Antibody Fv variants against an Acetobacteraceae phasin

The starting design was an antibody Fv modelled against a largely helical surface of a phasin protein from Acetobacteraceae.

Target sequence: MTHDFTPVPAGELVERLPASLQAAALNLHSQFRTFFLTVKDYRAAGQHGIARANARQADARMRDLETMVMTTFRADGPEIEALNWARRNEGKVRS

Starting design: VH: EVQLVQSGAEVKKPGESLKISCKGSGYTFTDYYIGWVRQMPGKGLEWMGIIRPQIGVIRYSPSFQGQVTISADKSITTAYLQWSSLKASDTAMYYCARFGDYGDDENTLLWGQGTLVTVSS VL: DIVMTQTPLSSPVTLGQPASISCRSSQSLEGYAGLERLSWLQQRPGQPPRLLIYEASERYSGVPDRFSGSGAGTDFTLKISRVEAEDVGVYYCMQDLGPLITFGGGTKVEIK

Structure prediction before any mutation:
């Protein structure tokens, strides 16, 4: 069965975070999407140096978001399972 | 100049408490993680845990959860590693490292000079 | 979590000859947007570790070009094209794909 969620916390996952972290999580996700999508555009245009720089910016936001999730929830809980599934299935540039 | 400067060597007895420090300078402290790494005499590097000062999260390696406390004081750009009750097996070199790249710089994994902690009767 | 296996454990090398160090991870180290989250560190005797290679193949500033990194996914290699006396020390691979960082066991490079 395919879940329709991204490599970042979906709306439901964000809602499970402490209220103090929810705005930061949404901001991180928004920044990630902005940088991540531009990587594809720059690669298609042959601008590989710029693509790499944007990839680093996207990865940094995702690291913060994943750290927030991994420090908030139980290692064996459904939130970490969702994160791990997204990493395996939706969180990577195809290689 | 970007630097991580650690507090000096410590000689302690079992049961004593200890707090060692890692001061970052020359960069925006809250843009990076600070991690702590243990190196026991003659052994390899062991990840202990990480703090992200900007968002206030701390993550410990399972082996070190409950064994140490990691903290930071943003106002003086300093991270800390703390034991409430030292054991002889805590004798090791302890490094802090800055990592994570939020800025427009290349990866800038940076290491402190190390703090030797000796715990003996 | 992610296990990093280095080989060999020790690499005695004649001065001026090449050395090759392997690192294998228990899962892919490809991060978002295709960045390999693999670094190589050098620790000279009595010194803290220092960064040599990041993102699997990118040489850190000031690192001599005799050091090169390659690989992707789960298999990575550090090469020293001509070993010099100052290269004696222990080399570690390190992954930082997430907040849980792990190191390889280390490879001691020494002059025989």

All structures and mutation effects came from computational prediction, and none was measured. Residues are numbered sequentially along each chain, not by an antibody scheme.

The heavy chain lay along the target helix bearing Asp64, Thr67 and Met70, with heavy Tyr33 hydrogen bonded to it and heavy Arg52 paired with Asp64. On the light chain, CDR-L1 placed Tyr32 against target Phe32 and Met62, the CDR-L2 glutamates faced target Arg52 and Arg56, and Asp96 in CDR-L3 formed a salt bridge with target Arg63. This design was the first baseline.

Step 1. Heavy Asp101 to Ile was combined with light Glu58 to Trp. The aspartate, in CDR-H3, had only grazed target Arg56 and Ala60, while the glutamate had formed a salt bridge with target Arg52. The pair ranked far lower and was dropped. No reliable binding pose emerged. Replacing acids with hydrophobic groups beside target arginines probably spoiled the charge match, though neither mutation could be blamed alone.

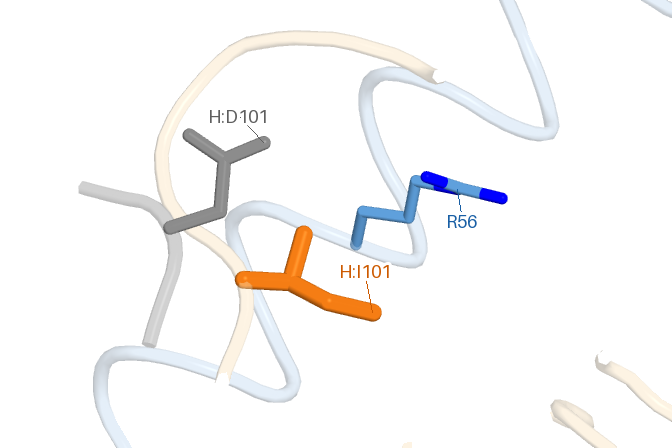
Heavy Asp101 to Ile near target Arg56, with the old side chain gray, the new one orange and target residues blue. The close-ups each come from a single predicted structure, whose polar contacts are dashed; the text follows the consensus of the predictions, so the two can differ.

Step 2. Light Arg37 to Lys altered a CDR-L1 residue that paired with target Asp59 but also sat near the positive charge of target Arg63. The mutation was predicted to be beneficial and entered the baseline. Lysine kept the salt bridge and packed against Asp59, still close to Arg63. Elsewhere, light Leu97 gained contact with target Arg87, and the light Tyr32 backbone lost its hydrogen bond to Asp59. The smaller cation may have fitted this version of the loop more easily.

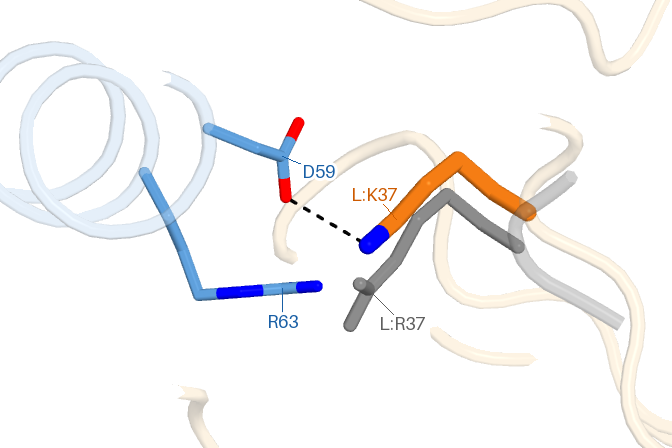
Light Arg37 to Lys beside target Asp59 and Arg63.

Step 3. Heavy Ile58 to Thr changed a CDR-H2 residue that scarcely reached target Thr71. It ranked level with the baseline, which was retained. Threonine made the same marginal contact, suggesting that side-chain polarity mattered little at this edge.

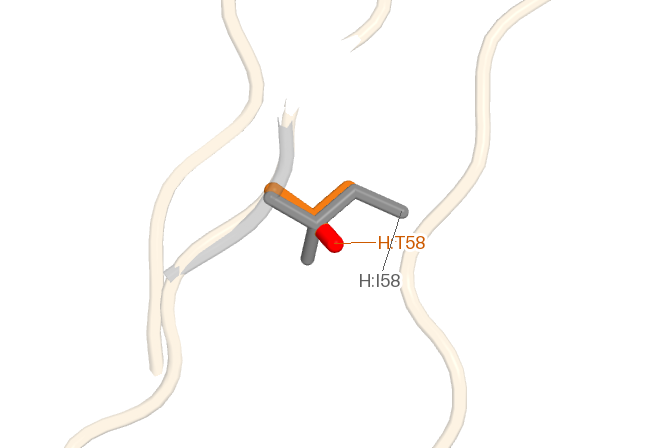
Heavy Ile58 to Thr, with no target residue near enough to draw.

Step 4. Heavy Tyr33 to Val was paired with heavy Arg52 to Ser. The CDR-H1 tyrosine had packed against and hydrogen bonded to target Asp64, Thr67 and Arg63, the last through its backbone, and the arginine had formed a salt bridge with Asp64. The variant underperformed badly in silico and was discarded. It could not be placed on the target with confidence. Both mutations removed partners of Asp64, which plausibly undid the heavy chain's hold on the helix.

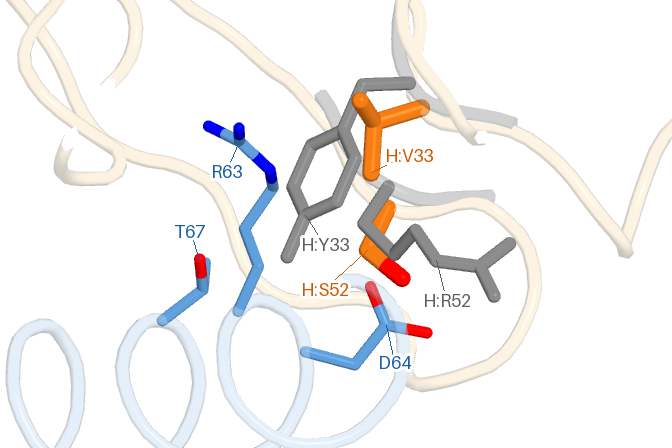
Heavy Tyr33 to Val and heavy Arg52 to Ser, with target Arg63, Asp64 and Thr67.

Step 5. Light Gly31 to Ser and light Ser57 to Asp were made together. The CDR-L1 glycine had brushed target Gly91, and the CDR-L2 serine had no consistent partner. This variant ranked far higher and became the baseline. Ser31 hydrogen bonded to target Asp59, and Asp57 added a salt bridge to target Arg52. Light Tyr32 traded its hydrogen bond to target Glu66 for a backbone pairing with Val93, while light Ala33 lost contact with target Phe36 and Gly91. The new bonds to charged target residues likely drove the gain, although this step did not separate them.

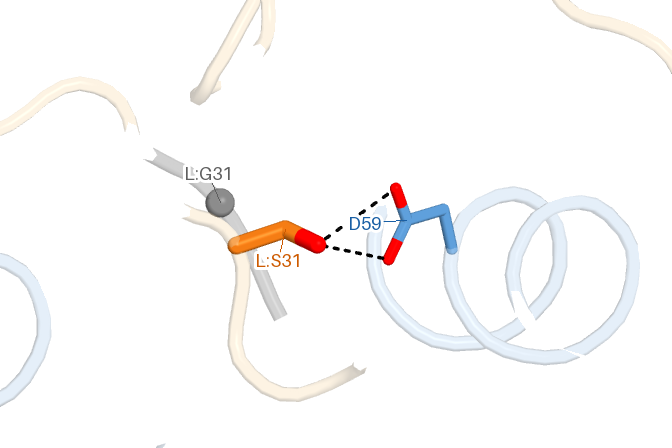
Light Gly31 to Ser beside target Asp59.

Step 6. Heavy Tyr33 to Phe removed the hydroxyl that bonded to target Arg63, Asp64 and Thr67, and light Pro99 to Phe replaced a CDR-L3 residue resting on target Glu66, Thr67 and Met70. The combination was predicted to be strongly deleterious and was not kept. Phe33 still packed against Arg63 and Thr67 but made no hydrogen bonds. Phe99 left Thr67 and reached target Leu83 and Arg87, while light Tyr32 came away from target Met62 and Gly91. The missing hydroxyl, the added bulk or both could have been responsible.

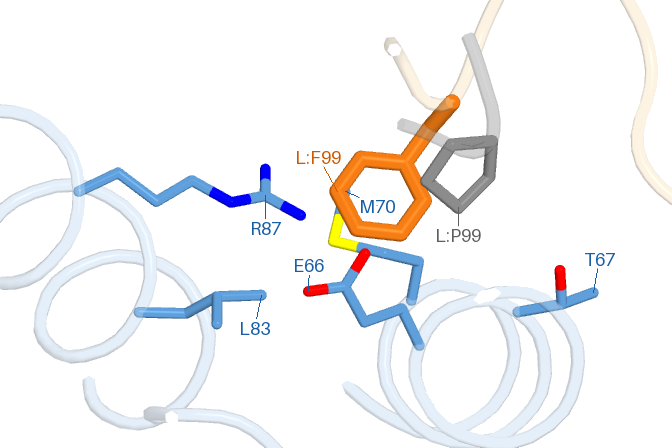
Light Pro99 to Phe among target Glu66, Thr67, Met70, Leu83 and Arg87.

Step 7. Light Lys37 to Arg restored the starting residue where lysine had packed and paired with target Asp59. The prediction was neutral, so lysine stayed. Arginine lost the packing but held the salt bridge, again near target Arg63. The advantage of lysine in step 2 may therefore have depended on its surroundings, which now included light Ser31 on the same aspartate.

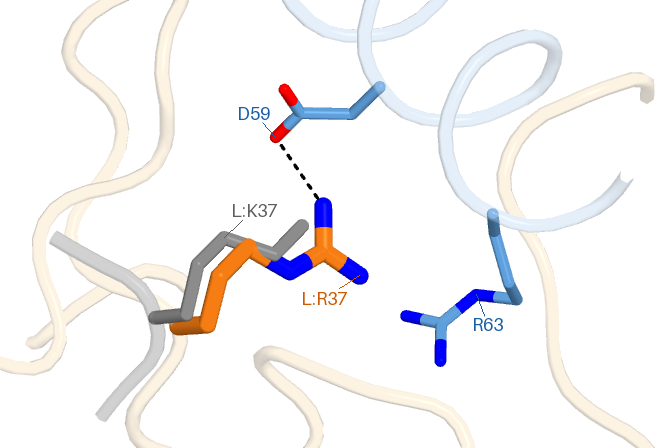
Light Lys37 to Arg beside target Asp59 and Arg63.

Step 8. Heavy Arg59 to Tyr accompanied light Tyr32 to Arg. The CDR-H2 arginine had leaned on target Met70, and the tyrosine had lain among target Val8, Phe32, Met62, Glu90 and Gly91. The variant ranked about the same and was not adopted. Heavy Tyr59 touched Met70 and Thr71, while light Arg32 packed against Phe32, Met62 and Ala86 and preserved the backbone bond to target Val93. Arginine's long aliphatic stem may have stood in for the ring, though opposing effects of the two mutations could also have cancelled.

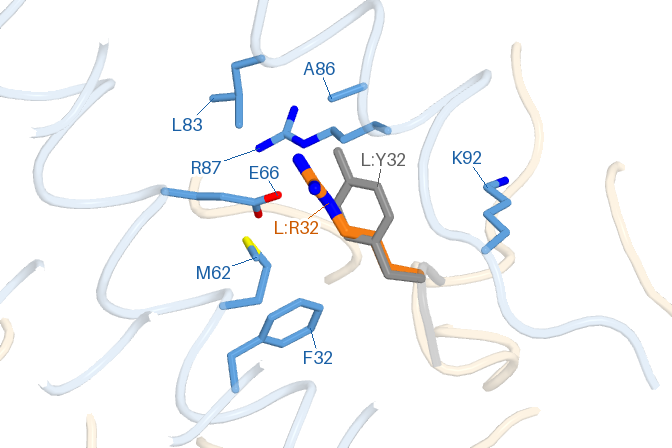
Light Tyr32 to Arg, with target residues including Phe32, Met62, Glu66 and Ala86.

Step 9. Heavy Tyr33 to Ile was tried with light Ser31 to Asp. The tyrosine had bonded to target Arg63, Asp64 and Thr67, and the serine to target Asp59. The result ranked far below the baseline, which stood. No dependable pose was available to inspect. Isoleucine cannot supply the tyrosine's hydrogen bonds, and aspartate would face a like charge at Asp59, so either could have done the damage.

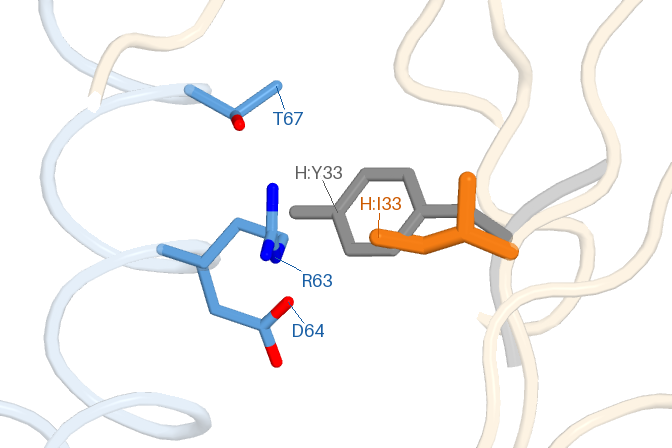
Heavy Tyr33 to Ile, laid onto the earlier design's pose, with target Arg63, Asp64 and Thr67.

Step 10. Heavy Tyr33 to Ser was made alone, removing the ring that lay on target Arg63 and Thr67 and carried a hydroxyl to Asp64. It underperformed by a wide margin in silico and was rejected. Serine made no lasting target contact, and heavy Tyr102 also lost its contacts with Asp64. This isolated the importance of the tyrosine: a hydroxyl on a short side chain apparently lacked both the reach and the packing surface.

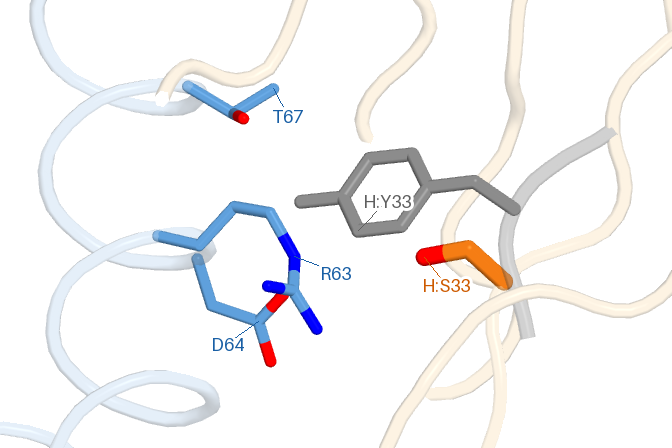
Heavy Tyr33 to Ser opposite target Arg63, Asp64 and Thr67.

Step 11. Heavy Arg59 to Val shortened a residue whose only contact had been packing against target Met70. The variant outperformed the baseline in silico and replaced it. Valine touched both Thr67 and Met70, and heavy Tyr33 gained a hydrogen bond to the target Asp64 backbone, although heavy Tyr102 let go of target Arg61 and Asp64. A compact hydrophobic group probably suited this uncharged patch, where arginine had found no salt bridge.

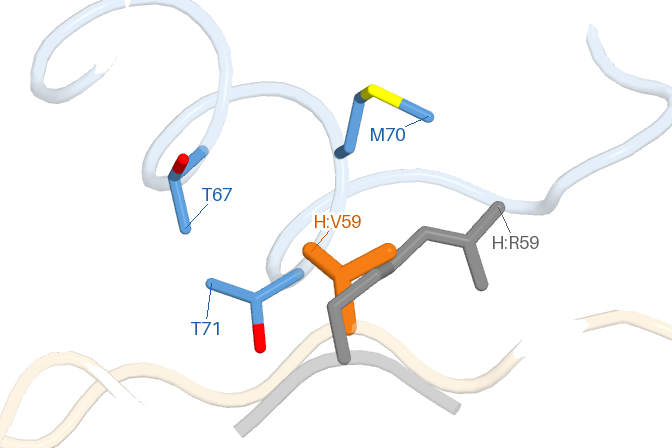
Heavy Arg59 to Val near target Thr67, Met70 and Thr71.

Step 12. Heavy Asp101 to Glu lengthened an acid that rested on target Ala60. The mutation was predicted to be neutral and was left out. Glutamate packed against target Arg56 instead, and heavy Tyr102 recovered its contacts with target Arg61 and Asp64. Either acid seemed acceptable, and the restored contacts brought no evident benefit.

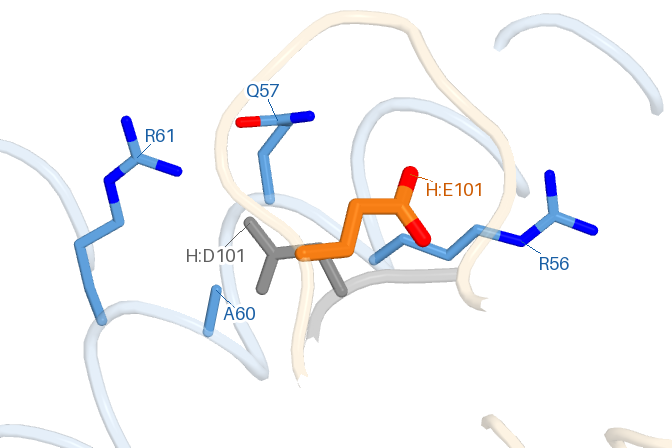
Heavy Asp101 to Glu with target Arg56, Gln57, Ala60 and Arg61.

Step 13. Light Ser31 to Gly took away the hydroxyl bonded to target Asp59. The reversion ranked lower, and serine was retained. Glycine only skimmed target Gly91. Light Tyr32 and Ala33 regained earlier contacts with target Glu66 and Phe36, but the loop lost hydrogen bonds to target Ala86 and Lys92. Serine thus contributed in its own right, perhaps by setting the position of CDR-L1.

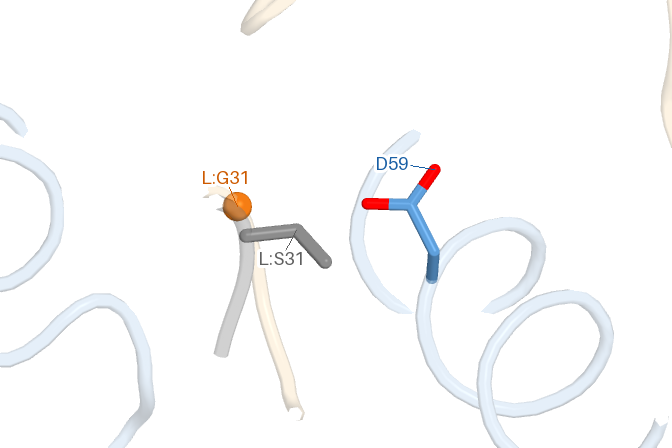
Light Ser31 to Gly beside target Asp59.

Step 14. Heavy Tyr33 to Asp was coupled with light Asp57 to Gly. The tyrosine had engaged target Arg63, Asp64 and Thr67, and the aspartate had paired with target Arg52. Predicted to be deleterious, the pair was set aside. Heavy Asp33 hardly reached Arg63, light Gly57 had no stable contact, and CDR-H2 lost contacts with target Asp64, Met68 and Thr71. Losses at either site could have contributed. The contacts did not explain why the drop was smaller than in step 10.

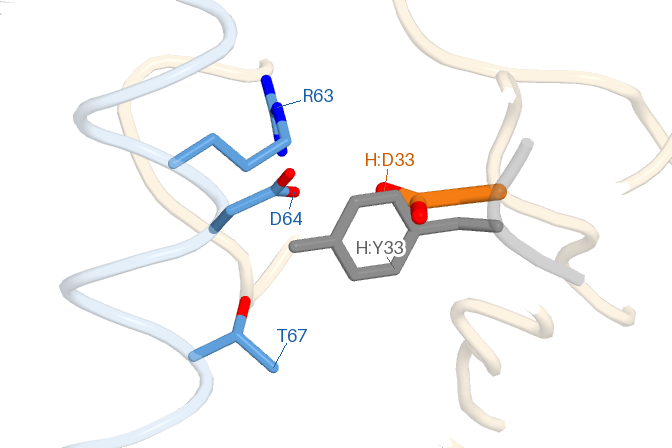
Heavy Tyr33 to Asp facing target Arg63, Asp64 and Thr67.

Step 15. Light Ala33 to Tyr enlarged a CDR-L1 residue that touched target Ala55 and bonded through its backbone to target Arg43. It underperformed in silico, leaving the baseline unchanged. Tyrosine kept those contacts and added packing against target Phe32, Phe36, Ala58 and Asp59. However, light Glu30, Ser31 and Tyr32 lost their respective hydrogen bonds to target Lys92, Asp59 and Val93. The ring likely displaced the loop at a cost that the extra packing did not repay.

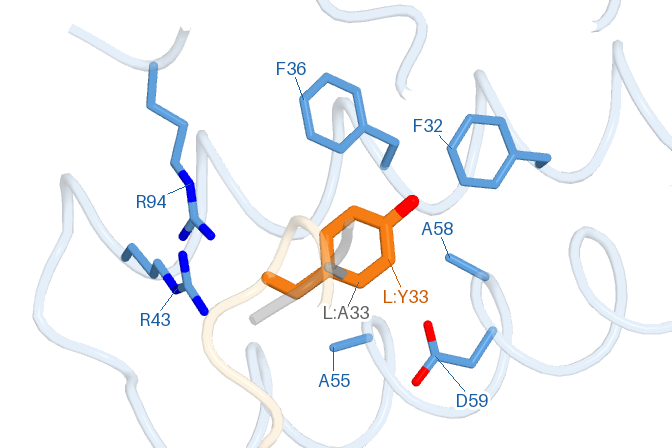
Light Ala33 to Tyr among target residues including Phe32, Phe36, Arg43, Ala55 and Asp59.

Step 16. Heavy Ile58 to Thr was repeated, now with the isoleucine backbone hydrogen bonded to target Thr71. The ranking was essentially unchanged, and isoleucine remained. Threonine made the same bond, and heavy Tyr102 regained contact with target Arg61 and Asp64. A contact made by the backbone presumably depended little on which side chain was attached.

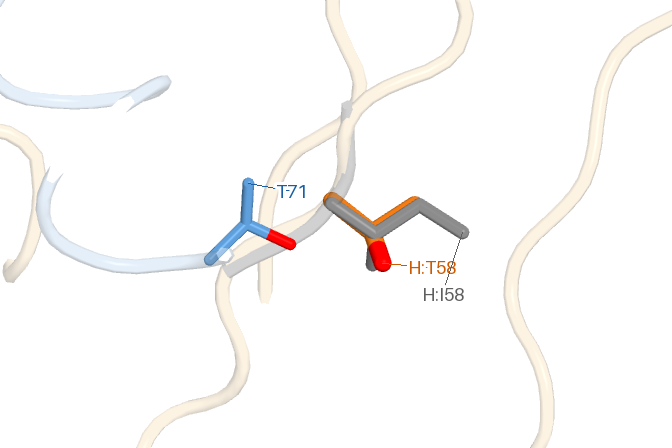
Heavy Ile58 to Thr beside target Thr71.

The best design was the baseline from step 11, carrying light Gly31 to Ser, light Arg37 to Lys, light Ser57 to Asp and heavy Arg59 to Val. It ranked far higher than the start, and its interface was predicted with confidence.

Final design: VH: EVQLVQSGAEVKKPGESLKISCKGSGYTFTDYYIGWVRQMPGKGLEWMGIIRPQIGVIVYSPSFQGQVTISADKSITTAYLQWSSLKASDTAMYYCARFGDYGDDENTLLWGQGTLVTVSS VL: DIVMTQTPLSSPVTLGQPASISCRSSQSLESYAGLEKLSWLQQRPGQPPRLLIYEADERYSGVPDRFSGSGAGTDFTLKISRVEAEDVGVYYCMQDLGPLITFGGGTKVEIK

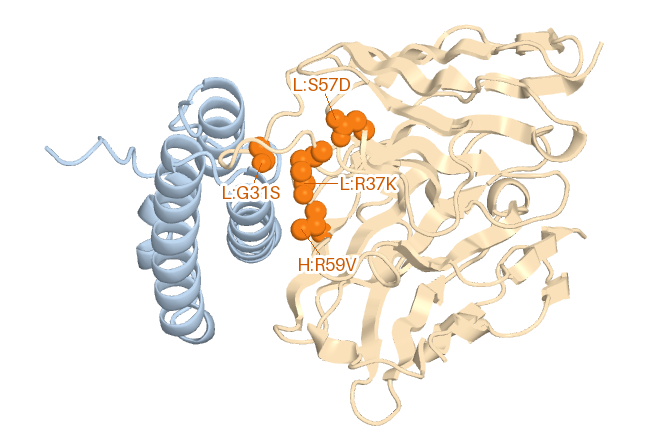
The whole final complex, with the target pale blue, the binder pale orange and side chains that differ from the start as orange spheres.

On the heavy chain, the predictions favored tyrosine at position 33, whose ring and hydroxyl together engaged target Arg63, Asp64 and Thr67. Every variant lacking it ranked lower, although only serine was tested alone. Heavy Arg52 supplied a neighboring salt bridge to Asp64, and a compact hydrophobic residue at heavy 59 suited target Thr67 and Met70. Heavy 58 accepted isoleucine or threonine, and heavy 101 either acid.

On the light chain, the predictions favored serine at 31 for target Asp59, alongside a cation at 37, where lysine and arginine ranked alike in the later background. The best design met target Arg52 and Arg56 with acids at light 55, 57 and 58, and target Arg63 with light Asp96, though their separate contributions were not established. The changes to avoid were replacing heavy Tyr33, removing the light Ser31 hydroxyl and putting a bulky ring at light 33. With less certainty, because they came from paired mutations, the predictions also disfavored losing CDR-L2 acids, an acid at light 31 and a large aromatic at light 99.